The target was a helix-turn-helix transcriptional regulator from Arcobacteraceae.

Target sequence: MQVFIYADNLEIISRWEKILNKKYHTNIISNEEDFYLTENSLLIILASIKAGNKEIMVKKLQKNKNLILILDENPSFSKAKIWLNEEVNGYGNAYMQDLFFNSAVETIISGYSWLSPQIAHELFVNISQNKDNFEKQDDIFSNLTSSEITIAKYLKIGYKNIEISHELNISVNTVKKHIKNIYTKLNVSDRLSLLKLFI

Starting minibinder sequence: MSEEAKKVLDEIKELINYGIDHGLPLYLLEIANSLHGLRKYVEKNIDKDSEDYKKLEELFDKIFEALDKYEDGEISDEELIEELKKIIQ

Predicted starting complex, target first:
């Protein structure tokens, strides 16, 4: 998969290239006019980049089936929420250590969502404590069976498989089967991706 | 242990310890994706015939097995913390 860097800071571009060029062929994008060069690729974007409309930018890249990793010089959950609402594939620190960076890239290329550990934790806390998103839940759950909806609600608030098994009086293996079906129907790969739907 | 393998080991320890400090066990289930990506990095960048590769792969197997047992209710919160600490020791 090709990797493109979209950032307006030469020092950051140089750092990212040095880390990534050991394994990936990286390409630099200087402005949005060059987005036509990207398709089925990973875009690594500096969060502070001065683009026109960030929502429109993200949607244009996603239309070309690109994956998007946002890196922020000063990451925070409030900034992360804005980007996650645009359904980007990852968010983290622009200065993270080489192995964290390579791990994040491999995670996203493999089809998973990636968040830096602190942001992932804050997402879980925020979503599990919010028991009321009825309109958004109805849309997200529209293709689920009633049993799947019940299990998905327990997953959202942090229940373990054994806890769900006890609440529903079914086996843990049955819970796991339902979870796999829920993930398939919602087009998510894991629990973190499920939680991202409720931002 | 090679410098590359040591960096991987240090990152695994950092992820596990962060989970322990901030809300293990629920937090660790949310970072399993980062551990998966790190395992893929090892498979592509560390010599598969090396002792380092074998040690790291065994470490990943133990971690993911412990997380599976915990989610399935076979071990408690405290047992998971103790097992993870032993694994990354």
């Amino acid at each position: 998969m090709q990797v493109f860097i979209y950032a307006d800071n030469l020092e950051i571009i140089s750092r990212w290239e040095k880390i990534l060029n050991k394994k990936y062929h990286t390409n630099i994008i200087s402005n949005e006019e060059d987005f036509y060069l990207t398709e089925n690729s990973l875009l690594i974007i500096l969060a502070s980049i001065k683009a026109g409309n960030k929502e429109i930018m993200v949607k244009k890249l996603q239309k070309n089936k690109n994956l998007i990793l946002i890196l922020d010089e000063n990451p925070s959950f409030s900034k992360a929420k804005i980007w996650l609402n645009e359904e980007v594939n990852g968010y983290g620190n622009a200065y993270m250590q080489d192995l964290f960076f390579n791990s994040a890239v491999e995670t996203i290329i493999s089809g998973y969502s990636w968040l830096s550990p602190q942001i992932a934790h804050e997402l879980f806390v925020n979503i599990s404590q919010n028991k009321d998103n009825f309109e958004k839940q109805d849309d997200i759950f529209s293709n689920l069976t009633s049993s799947e909806i019940t299990i998905a609600k327990y997953l959202k608030i942090g229940y373990k498989n054994i806890e769900i098994s006890h609440e529903l009086n079914i086996s843990v293996n049955t819970v796991k089967k339902h979870i796999k079906n829920i993930y398939t129907k919602l087009n998510v790969s894991d629990r973190l991706s499920l939680l991202k739907l409720f931002i | 242990m090679s410098e590359e393998a040591k960096k991987v080991l240090d990152e695994i320890k950092e992820l596990i310890n962060y989970g322990i400090d901030h809300g293990l066990p629920l937090y660790l289930l949310e970072i399993a994706n980062s551990l998966h990506g790190l395992r893929k990095y090892v498979e592509k960048n560390i010599d598969k015939d090396s002792e380092d590769y074998k040690k790291l792969e065994e470490l990943f197997d133990k971690i993911f097995e412990a997380l599976d047992k915990y989610e399935d209710g076979e071990i408690s919160d405290e047992e998971l913390i103790e097992e993870l600490k032993k694994i990354i020791q």

All structures and binding outcomes described here were predicted by computation, and none was measured in an experiment.

The first candidate, N33K, was a predicted loss against the starting design, which remained the parent. In binder helix 2, N33 had packed against target Y112 and formed hydrogen bonds with T107, S113 and D190. With lysine, the complex could not be modelled reliably, suggesting that a long, charged side chain fitted poorly where the compact amide had sat.

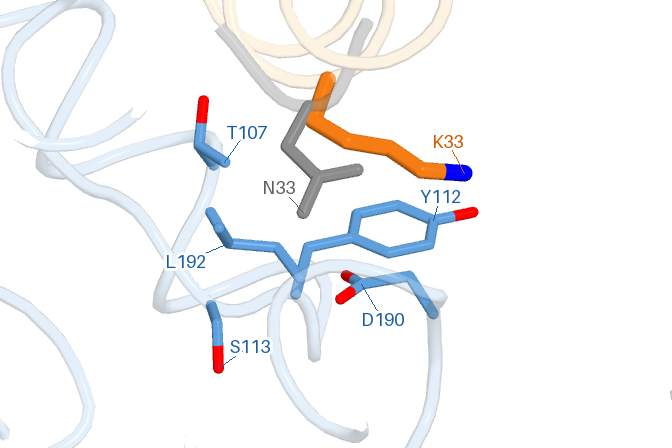
N33K is shown with the old side chain in gray, the new one in orange, and target T107, Y112, S113 and D190 in blue. Dashes in these pictures mark polar contacts in a single prediction; a bond that most other predictions lack is treated as absent in the text.

G37Q, a turn further along helix 2, was expected to hurt. The glycine had only grazed target S103, E106 and T107, and the glutamine candidate had no dependable placement. The binder helix probably ran too close to the target here to admit a large side chain.

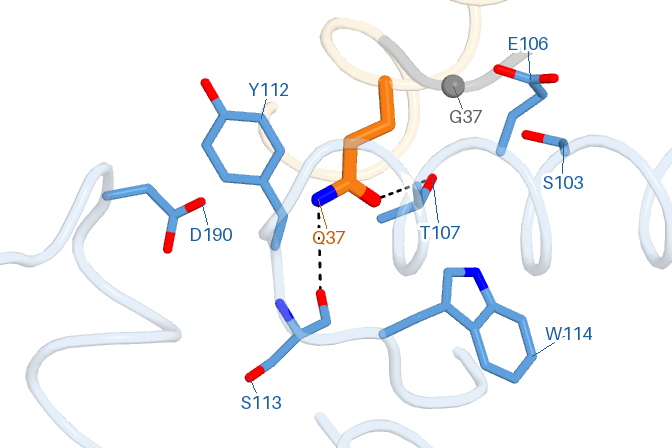
G37Q is shown with target S103, E106, T107 and W114.

N33Y gave a predicted loss. The asparagine's hydrogen bonds to target S113 and D190 were given up, and no credible binding arrangement emerged. An aromatic ring might have stacked on target Y112, but was probably too bulky for this polar site.

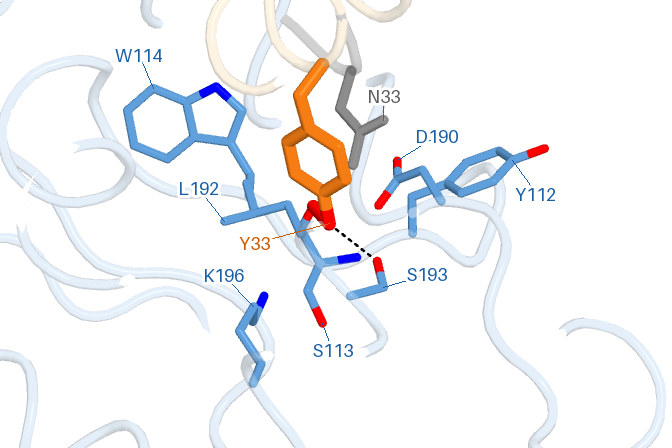
N33Y appears beside target Y112, S113, W114 and D190.

The replacement G37S was expected to hurt binding. Glycine had sat lightly against target S103, E106 and T107, whereas serine left the binder's position uncertain. Since serine is small, this hinted that there was almost no spare room.

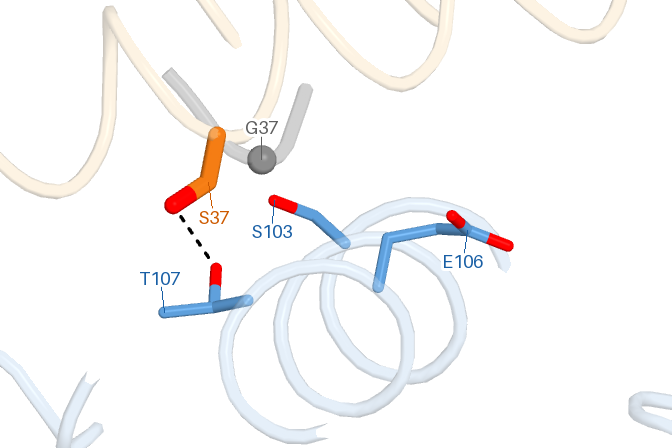
G37S is drawn with target S103, E106 and T107.

E71P+G73M, in helix 3 and the following loop, was a predicted loss. Binder E71 had made main-chain hydrogen bonds with target N161 and I162, and binder G73 had brushed I162. The candidate yielded no trustworthy complex. Proline lacks an amide hydrogen and restricts the backbone, so it may have disturbed that pairing, but its effect could not be separated from the methionine's.

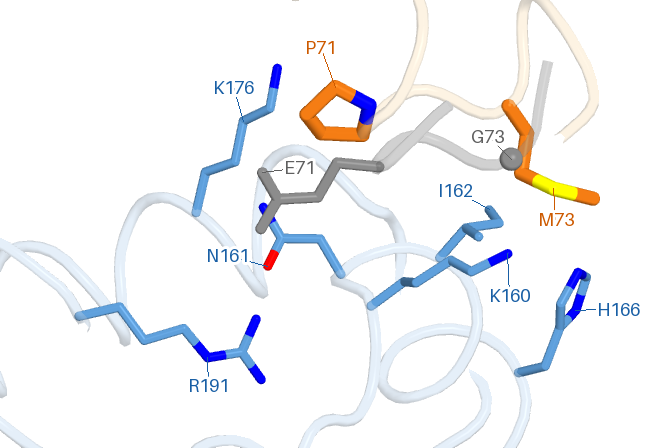
E71P+G73M is shown near target K160, N161, I162 and R191.

In helix 1, E11K was expected to hurt. The glutamate had rested against target L99, and with lysine the binder could not be placed with confidence. E11 had no salt bridge to the target to lose, so the contacts did not explain the cost of reversing its charge.

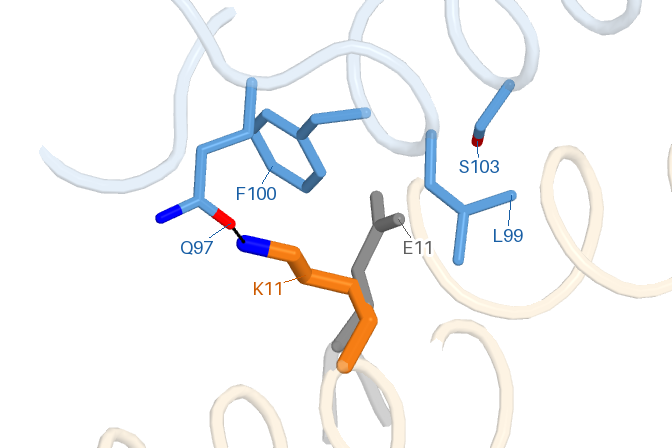
E11K appears with target Q97, L99, F100 and S103.

H36Y left predicted binding essentially unchanged and was not kept. Histidine and tyrosine both lay against target Y112, so either ring appeared adequate at this helix 2 position.

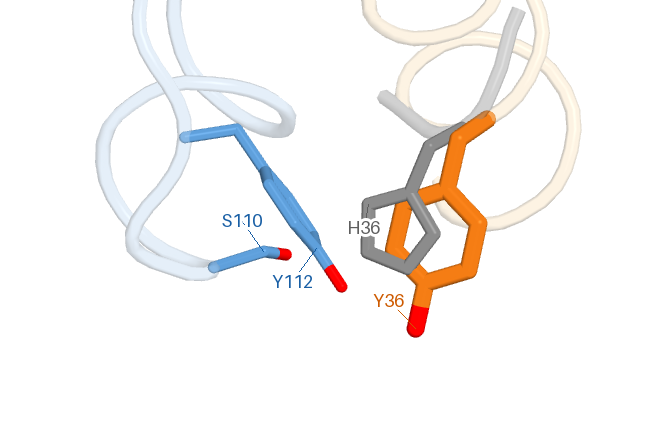
H36Y is shown beside target S110 and Y112.

E30T was a predicted gain, and this candidate became the parent. The helix 2 glutamate had made marginal contact with target L192, and threonine made an equally faint one with target A120. These contacts explained little, although removing a charge from beside nonpolar residues may have been favorable.

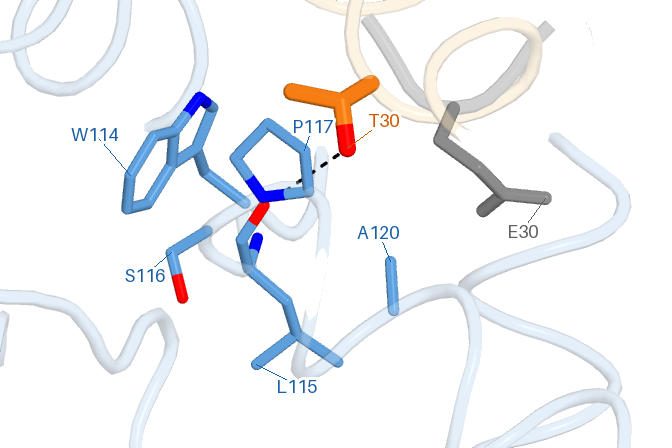
E30T is shown with target W114, P117 and A120, with the old binder laid onto the new pose.

P25R was expected to help and was carried forward with T30. Proline, near the start of helix 2, had no persistent contact with the target. Arginine packed against target F124 and G158, donated a hydrogen bond to the G158 backbone and formed a salt bridge with E163. Its length and positive charge seemed to suit this patch. Binder E71 also gained a main-chain hydrogen bond with target I162 relative to the parent.

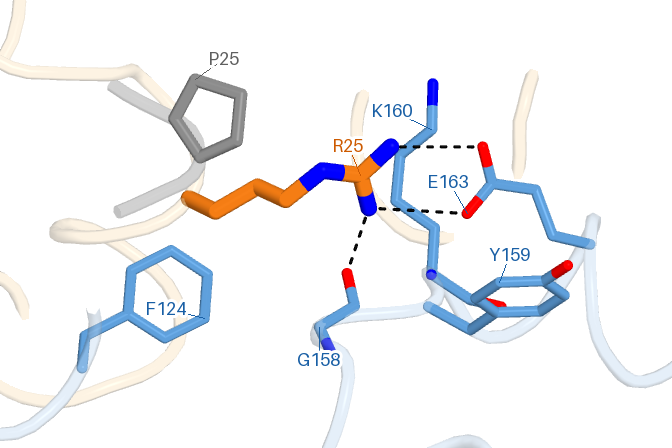
P25R is shown with target F124, G158 and E163, with the old binder superimposed on the new pose.

At the same position, R25F produced a predicted loss, so arginine stayed. Phenylalanine packed against target G158 and R191 but lacked the hydrogen bond to G158, the salt bridge with E163 and the contact with F124. Binder S34 gained a backbone hydrogen bond to target S103, which evidently did not compensate. Arginine's polar tip therefore seemed to matter more than bulk alone.

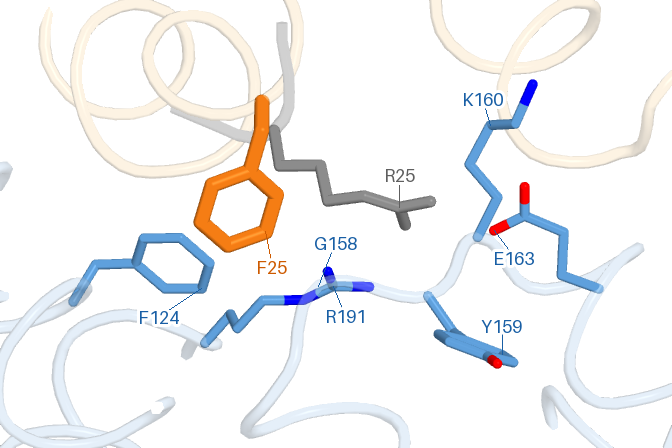
R25F appears among target F124, G158, E163 and R191.

N33K, now made in the parent carrying R25 and T30, was a large predicted loss. Asparagine had still contacted target T107, Y112 and S113, and lysine again gave no reliable complex. The gains elsewhere had apparently not eased the demands of this site.

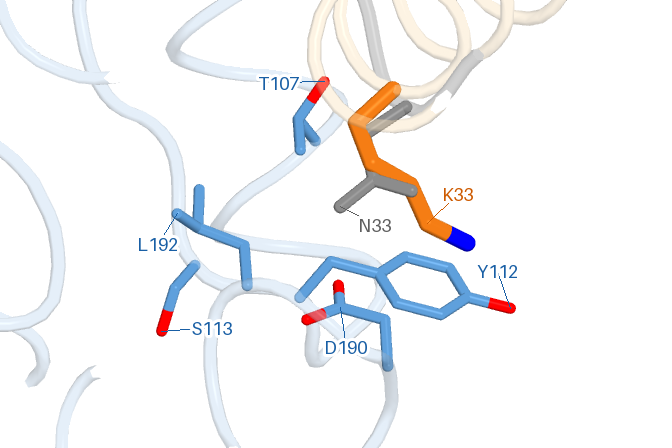
N33K is drawn with target T107, Y112, S113 and D190.

E71D made no appreciable predicted difference, and the parent was retained. Aspartate preserved the main-chain bonds to target N161 and I162 and the salt bridge with R191, while adding hydrogen bonds to N161. The features shared by the two acids probably mattered more than the extra bonds.

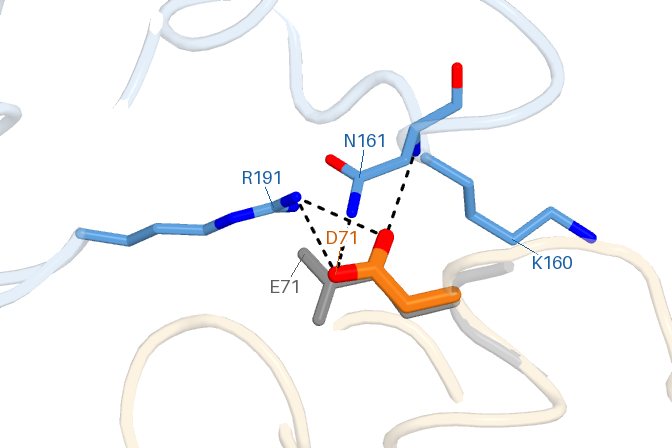
E71D is shown with target K160, N161 and R191.

G37T was expected to hurt severely. Glycine's light contact with target S103, E106 and T107 gave way to an unresolved binding arrangement. Threonine branches close to the backbone, and its result, like those of glutamine and serine, pointed to a gap too narrow for a side chain.

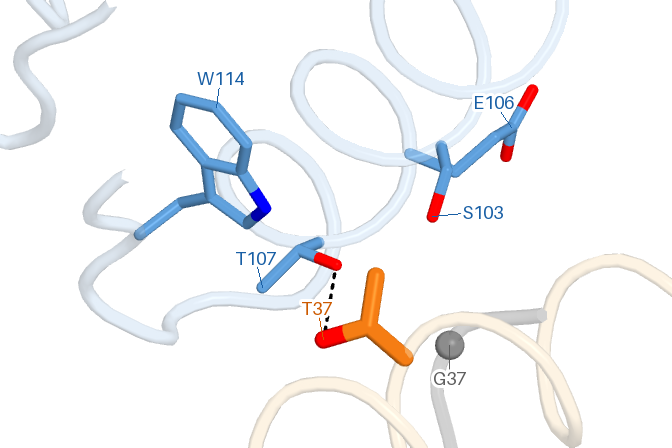
G37T appears with target S103, E106, T107 and W114.

K7Y+Y18I, both in helix 1, brought a large predicted loss. Binder Y7 packed against target L99, which lysine had only skimmed, and binder I18 kept the contact with target P117 while adding F100. Binder Y41 also gained contacts with target K23 and E106. However, binder V8, E11 and L26 lost their packing on target L99, F100 and H121, respectively. The binder may have settled less favorably, but neither replacement could be blamed alone.

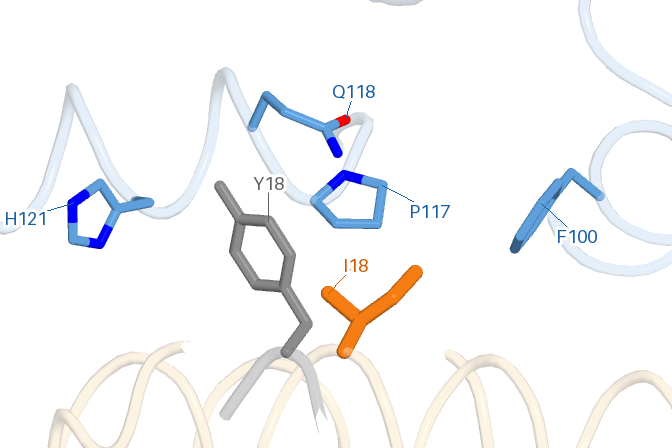
Y18I is shown with target F100, P117, Q118 and H121.

T30I was predicted to be neutral and was set aside. In this parent, threonine packed against target A120 and L192. Isoleucine met target P117, A120 and H121 instead, while binder S34 lost its hydrogen bond to target W114. Both uncharged, branched residues seemed acceptable, with no net reward for greater hydrophobicity.

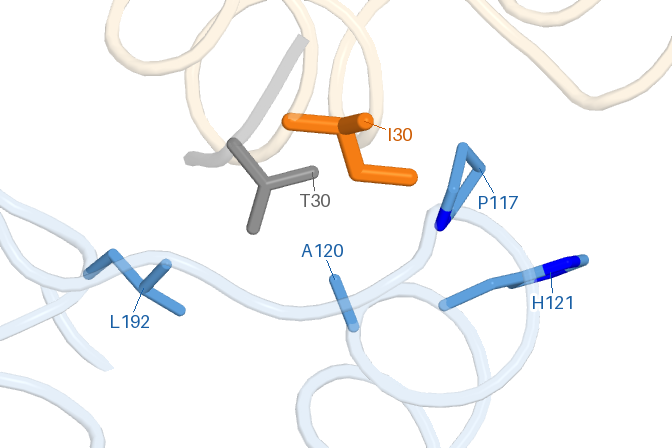
T30I is drawn beside target P117, A120, H121 and L192.

With S34N, predicted binding stayed about level, and the parent was unchanged. Asparagine kept serine's hydrogen bond to target W114 and added one to the L115 backbone, while binder K40 came against target E106. The new bond may only have repaid the cost of removing water from the amide.

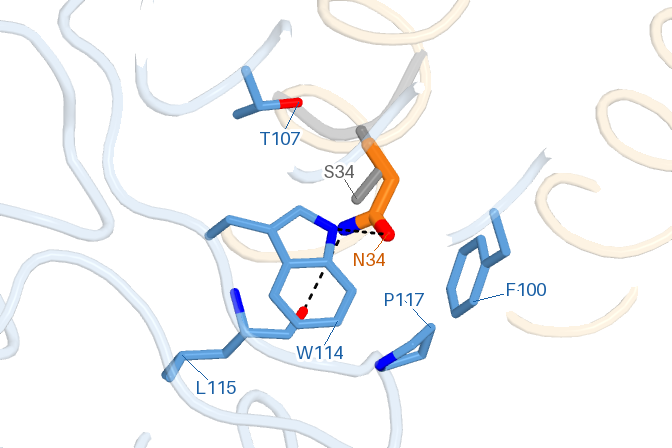
S34N appears with target T107, W114 and L115.

E11L+S34P gave a large predicted gain and became the parent. Leucine packed against target L99 and F100 as glutamate had, but offered these nonpolar residues an uncharged partner. At binder position 34, proline gave up the hydrogen bond to target W114, and its backbone bonded to target S103. Binder Y18 gained a hydrogen bond to target H121, and binder L26 shifted from H121 to target G158 and L195. Binder E4 lost a salt bridge with target K23, and binder T30 lost its packing on target A120. Better hydrophobic matching or a reseating of helix 2 could have accounted for the gain, but neither replacement was tested alone.

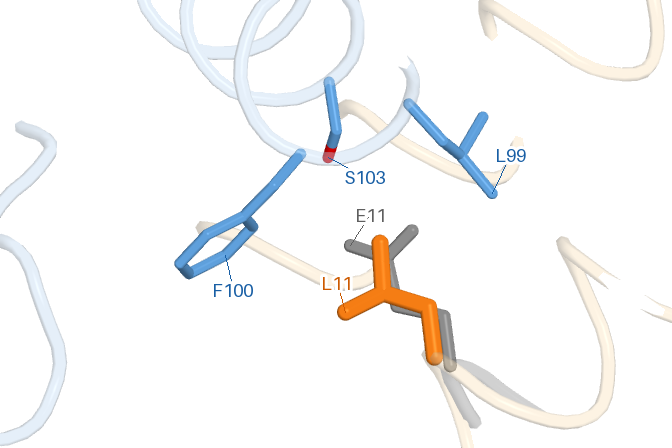
E11L is shown with target L99, F100 and S103.

Y18F was expected neither to help nor to hurt, and tyrosine was retained. Phenylalanine still packed against target P117 and H121, although the hydrogen bond to H121 disappeared, as did a backbone bond from binder L38 to target S103. The ring thus appeared more important than its hydroxyl.

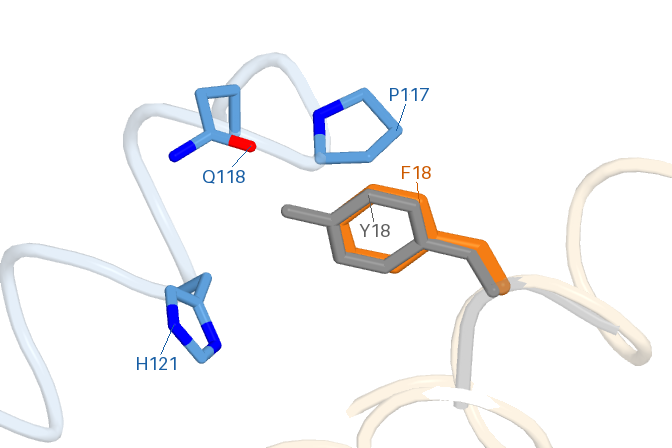
Y18F is drawn with target P117, Q118 and H121.

The best design overall carried E11L+P25R+E30T+S34P. It was a large predicted gain over the starting design, and its interface was modelled with confidence.

Final sequence: MSEEAKKVLDLIKELINYGIDHGLRLYLLTIANPLHGLRKYVEKNIDKDSEDYKKLEELFDKIFEALDKYEDGEISDEELIEELKKIIQ

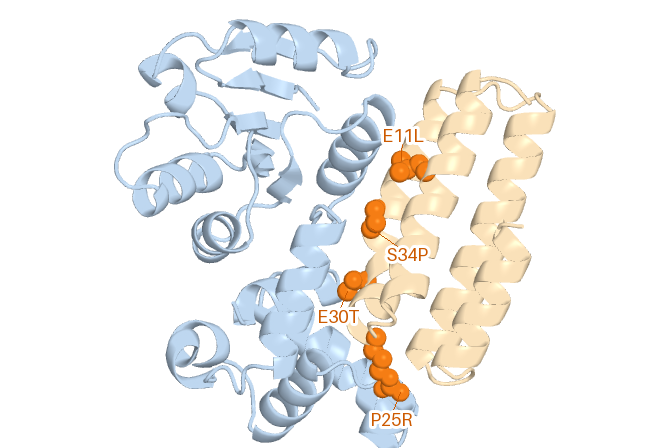
The whole final complex is shown with the target in pale blue, the binder in pale orange and the side chains that differ from the start as orange spheres.

Taken together, the predictions favored a binder whose helix 2 lay close against the target, with asparagine at position 33 to bond with target T107, S113 and D190, and glycine at 37 facing target S103, E106 and T107. Arginine suited position 25, where it reached target G158 and E163. Uncharged threonine or isoleucine served at 30, and histidine or tyrosine at 36. Leucine at 11, against target L99 and F100, was favored jointly with proline at 34. Either aromatic residue tried at 18 covered target P117 and H121, and either acid at 71 paired with target R191 while its backbone bonded to target N161.

The predictions disfavored adding a side chain at binder position 37, lysine or tyrosine at 33, lysine at 11 and phenylalanine in place of R25, as well as the pairs E71P+G73M and K7Y+Y18I. Extra hydrogen bonds at positions 34 and 71 brought no predicted gain by themselves.